Biochemist: Which surface of the target, a DUF2188 domain-containing protein from Oerskovia, does this antibody Fv cover?

Target: MDVIETFPEDNIWKNRRQRDAMAFAVFDTRAEAVVAGREVAIREGAEHVVRDLDGTIRERTSYGDDPHVRE

Starting design: VH: QVQLVESGGGVVQPGRSLRLSCAASGFNLSNSFIHWVRQAPGKGLEWVAVMSAYLGTTDYVDSVKGRFTISRDNSKNTLYLQMNRLRAEDTAVYYCARFRVIIFDDSSSSPSYSWKVWGQGTTVTVSS VL: DIQMTQSPSSLSASVGDRVTITCRASQGIDNELGWYQQKPGKAPKRLIYAADNLESGVPSRFSGSGSGTEFTLTISSVQPEDFVTYYCLQSYEFPFTFGGGTKVEIK

Structural biologist: Mainly a helix spanning R30 to R43 and the strand and loop preceding it. Numbering runs sequentially along each chain, not by an antibody scheme. All structures and binding outcomes here come from computation rather than measurement.

Biochemist: What does the first candidate, heavy-chain I102L + light-chain D30G, do?

Structural biologist: It is predicted to bind better and becomes the reference. In CDR-H3, leucine rests against target V26, which isoleucine only grazed. In CDR-L1, glycine removes a charge beside the hydrophobic target L53, largely giving up that contact. Either replacement could be responsible.

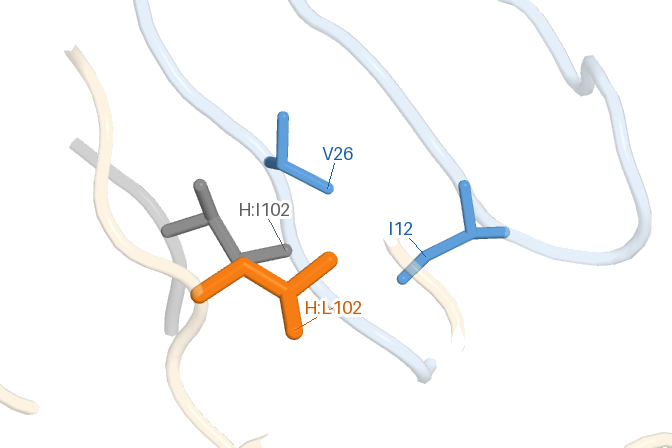
Heavy-chain I102L near target I12 and V26, with the old side chain gray, the new one orange and target residues blue. Dashes in these pictures mark polar contacts in a single prediction; the discussion ignores those that don't recur across predictions.

Biochemist: And heavy-chain F99H?

Structural biologist: Predicted binding is essentially unchanged, so the reference stays. Histidine keeps phenylalanine's contact with target T29 and adds a hydrogen bond to target E32, perhaps only repaying the cost of burying a polar ring.

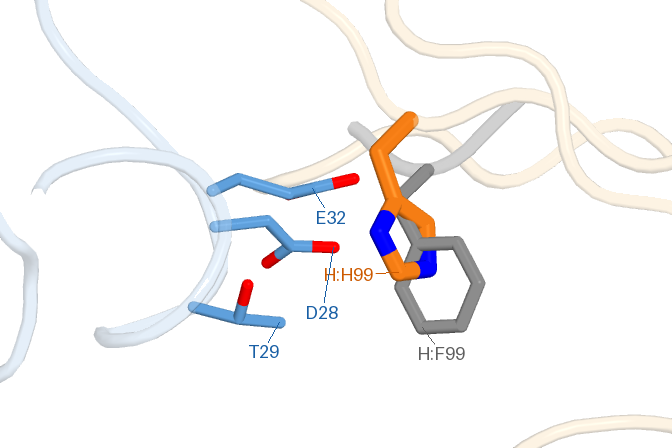
Heavy-chain F99H with target D28, T29 and E32.

Biochemist: How about heavy-chain Y54L + light-chain N53G?

Structural biologist: The complex is predicted to be about as stable, and neither is kept. Leucine trades tyrosine's contact with target A36 for R43 and loses a hydrogen bond to E39. Glycine lets go of target N11, but light-chain A50 and D52 engage it instead, which may compensate.

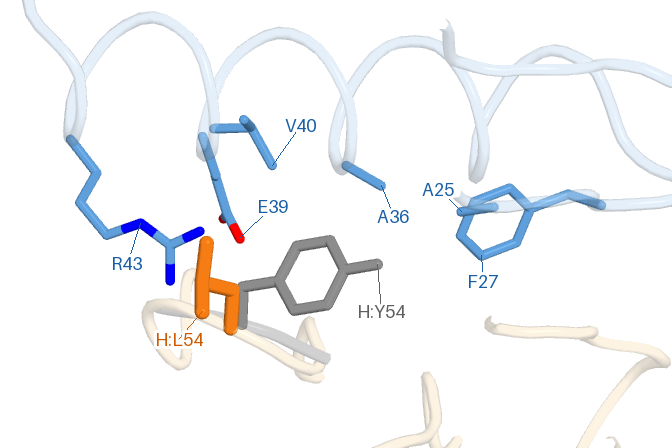
Heavy-chain Y54L with target residues including A36, E39, V40 and R43.

Biochemist: What happens with heavy-chain P111I + light-chain Y92R?

Structural biologist: The pair is predicted to destabilize the complex. Neither residue at heavy-chain 111 holds a steady contact. Tyrosine lay against target R30; arginine gains a salt bridge to target D52 but brings positive charge near R30 and R58. Repulsion is plausible, though losing proline could also alter the loop.

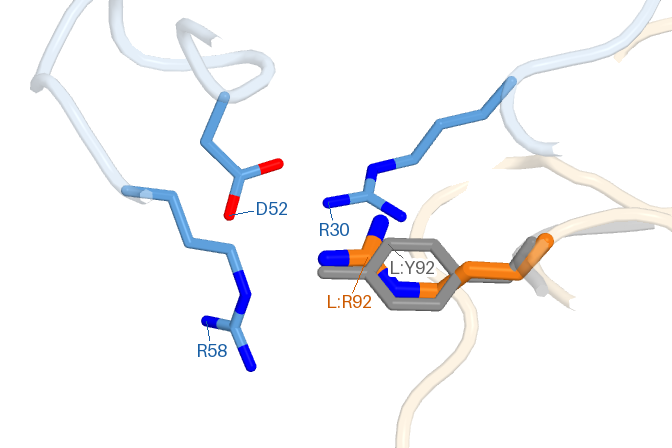
Light-chain Y92R with target R30, D52 and R58.

Biochemist: Suppose heavy-chain L102I restores the original residue?

Structural biologist: Predicted binding holds level, and the reference keeps leucine. Isoleucine meets target V26 through a backbone hydrogen bond instead of packing. Since either residue serves, the earlier gain may owe more to light-chain D30G.

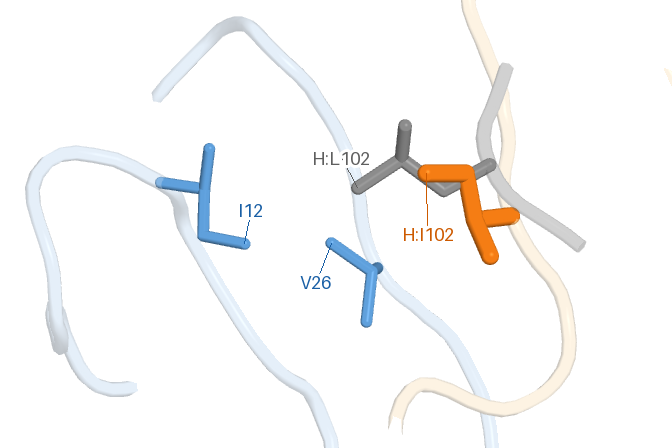
Heavy-chain L102I with target I12 and V26.

Biochemist: What about heavy-chain A53L, in CDR-H2?

Structural biologist: It is predicted to stabilize the complex and becomes the reference. Alanine had no lasting contact, whereas leucine reaches target F27 and A36, apparently filling a hydrophobic space between strand and helix. Heavy-chain R100 also gains a hydrogen bond with target D28.

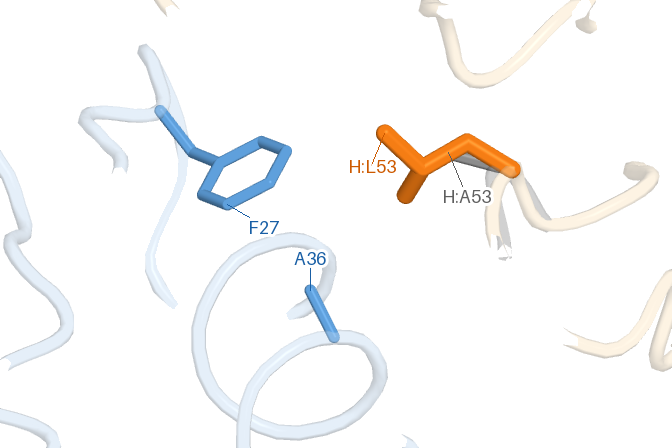
Heavy-chain A53L with target F27 and A36.

Biochemist: How does heavy-chain F104P + light-chain Y92D fare?

Structural biologist: It is predicted to bind worse. Phenylalanine covered target A23, F24 and V26 and made a backbone hydrogen bond with F24. Proline, lacking an amide hydrogen, keeps none of this. Aspartate forms a salt bridge with target R30 but loses tyrosine's packing and backbone bond to A31. Either loss could matter.

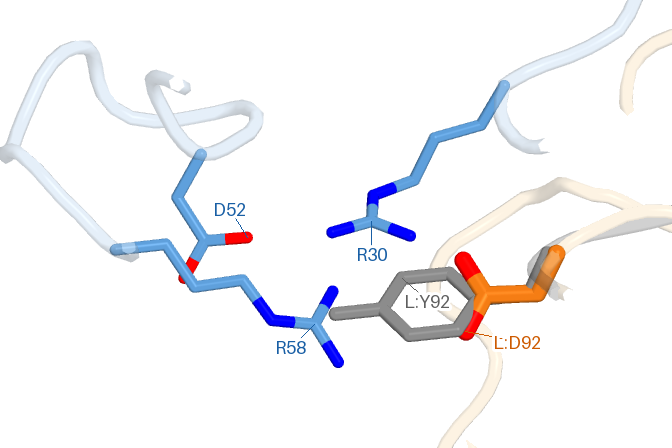
Light-chain Y92D with target R30, D52 and R58.

Biochemist: And heavy-chain T57S?

Structural biologist: Predicted stability is much the same, so threonine stays. Both residues hydrogen-bond to target E39, suggesting that the methyl group contributes little.

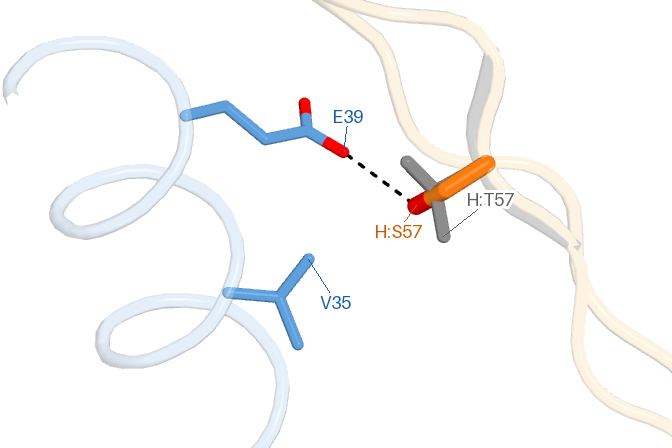
Heavy-chain T57S with target V35 and E39.

Biochemist: What does heavy-chain L53V do?

Structural biologist: Valine is predicted to destabilize the complex. Leucine's contacts with target F27 and A36 disappear. Like alanine, valine seems too short to reach them.

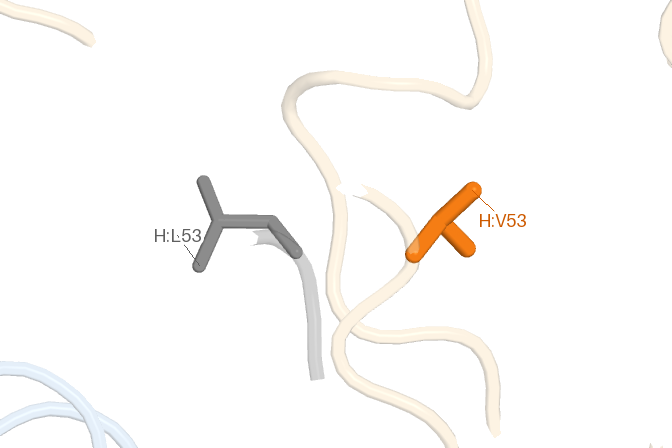
Heavy-chain L53V, with the old binder laid onto the new pose and no target residue close enough to draw.

Biochemist: How about heavy-chain S52P + Y54L?

Structural biologist: This candidate is predicted to bind worse. All the hydrogen bonds from heavy-chain 52, 54, 55 and 57 to target E39 vanish, and leucine only skims the helix. Y54L was tolerated in another combination, so I suspect proline, which removes a hydroxyl and constrains the backbone.

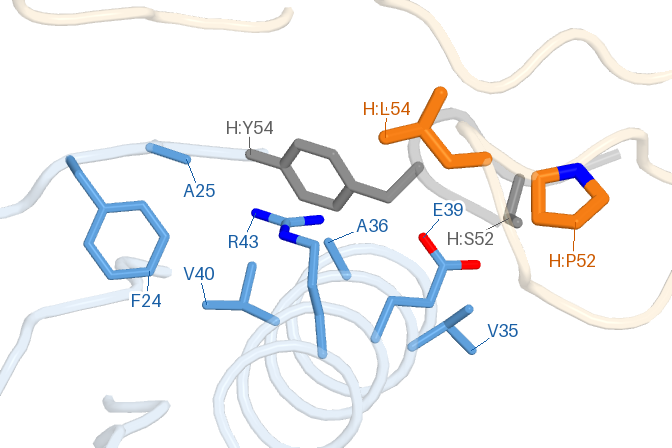
Heavy-chain S52P + Y54L with target residues including V35, A36, E39 and R43.

Biochemist: And heavy-chain L55M + F104G?

Structural biologist: Binding is predicted to stay similar, and the reference stands. Methionine preserves leucine's contacts with target E39 and I42 and adds R43. Glycine loses the ring's packing but retains the backbone bond to target F24. That bond may matter more than the ring, unless methionine masks a loss.

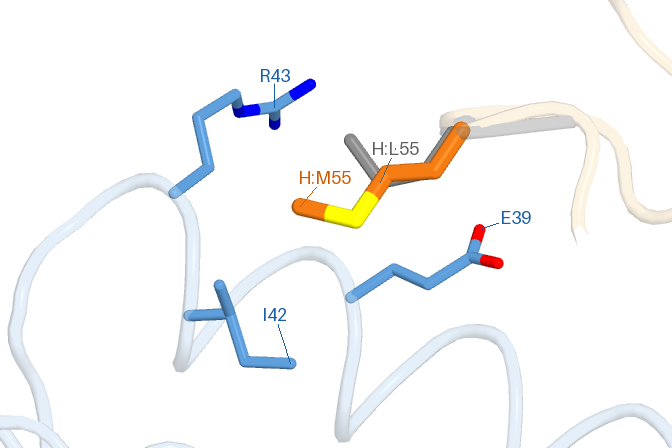
Heavy-chain L55M with target E39, I42 and R43.

Biochemist: What comes of heavy-chain L55K + light-chain S91I?

Structural biologist: It is predicted to bind far worse. Leucine lay against target E39 and I42, while serine sat against T29 and bonded to the A31 backbone. The candidate has no reliable modelled placement, so contacts cannot explain the result.

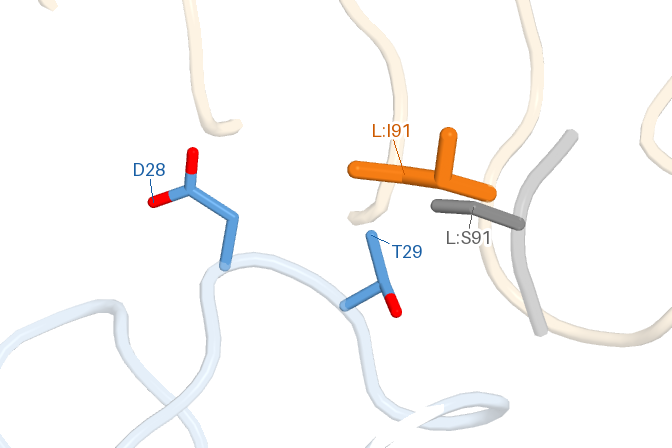
Light-chain S91I with target D28 and T29.

Biochemist: What about heavy-chain L53M + F99L?

Structural biologist: Together they are predicted to destabilize the complex. Methionine touches target F27 but misses A36. Leucine at heavy-chain 99 keeps target E32 but loses D28, and neighbouring R100 loses hydrogen bonds to D28. Both may fit less closely, but their effects cannot be separated.

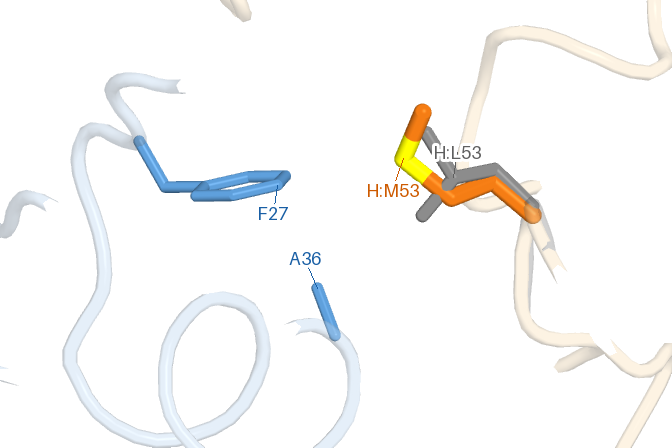
Heavy-chain L53M with target F27 and A36.

Biochemist: And heavy-chain S52K?

Structural biologist: Lysine is predicted to bind worse. Rather than pairing with target E39, it lies against V35, and both the serine's and heavy-chain T57's hydrogen bonds to E39 go. Heavy-chain R100 also loses its salt bridge to target D28. A small hydroxyl seems to fit where a long, charged side chain cannot.

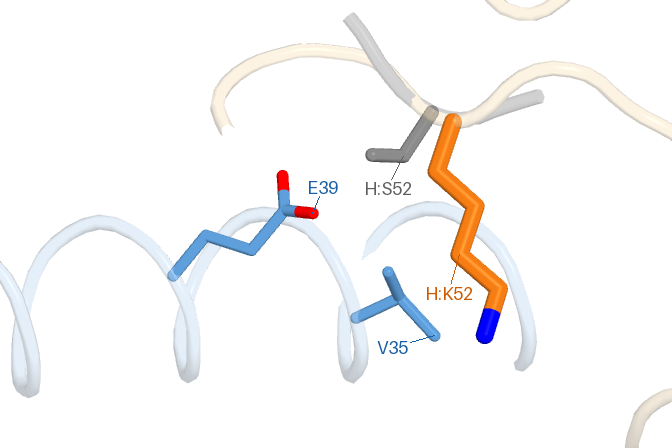
Heavy-chain S52K with target V35 and E39.

Biochemist: How does light-chain F94I do?

Structural biologist: It is predicted to destabilize the complex. Phenylalanine in CDR-L3 spans target A31, E32 and V35, while isoleucine touches only A31. The broad ring probably covers this helix face better.

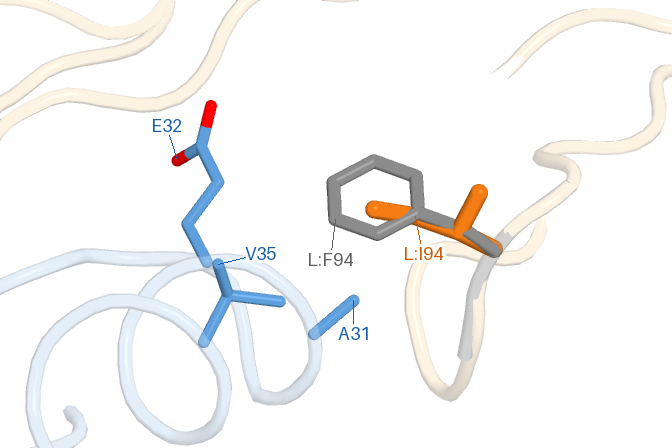
Light-chain F94I with target A31, E32 and V35.

Biochemist: Which design is best overall?

Structural biologist: The one carrying heavy-chain A53L + I102L and light-chain D30G. It is predicted to bind better than the start, with a confidently modelled interface.

Final design: VH: QVQLVESGGGVVQPGRSLRLSCAASGFNLSNSFIHWVRQAPGKGLEWVAVMSLYLGTTDYVDSVKGRFTISRDNSKNTLYLQMNRLRAEDTAVYYCARFRVLIFDDSSSSPSYSWKVWGQGTTVTVSS VL: DIQMTQSPSSLSASVGDRVTITCRASQGIGNELGWYQQKPGKAPKRLIYAADNLESGVPSRFSGSGSGTEFTLTISSVQPEDFVTYYCLQSYEFPFTFGGGTKVEIK

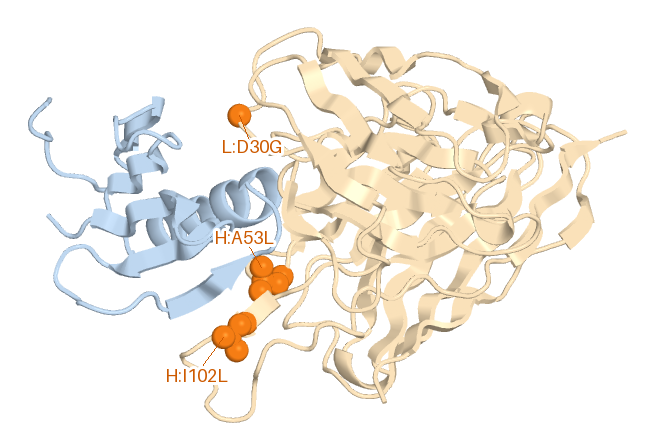
The whole final complex, with the target pale blue, the binder pale orange and side chains that differ from the start as orange spheres.

Biochemist: So what does this target want from a binder?

Structural biologist: The predictions favor hydrophobic coverage of the helix and adjoining strand: leucine at heavy-chain 53 reaching target F27 and A36, and an aromatic ring at light-chain 94. They favor small hydroxyl residues at heavy-chain 52 and 57 around target E39, and a CDR-H3 backbone free to bond with target F24 and V26. Heavy-chain F33, H35 and R100 and light-chain E32 and R46 also carry the interface, though no replacement probes them.

They argue against short side chains at heavy-chain 53 and lysine at heavy-chain 52. Less certainly, because these come from paired replacements, they favor glycine at light-chain 30 and disfavor proline at heavy-chain 52 or 104, either charge in place of light-chain Y92, and combining heavy-chain L55K with light-chain S91I.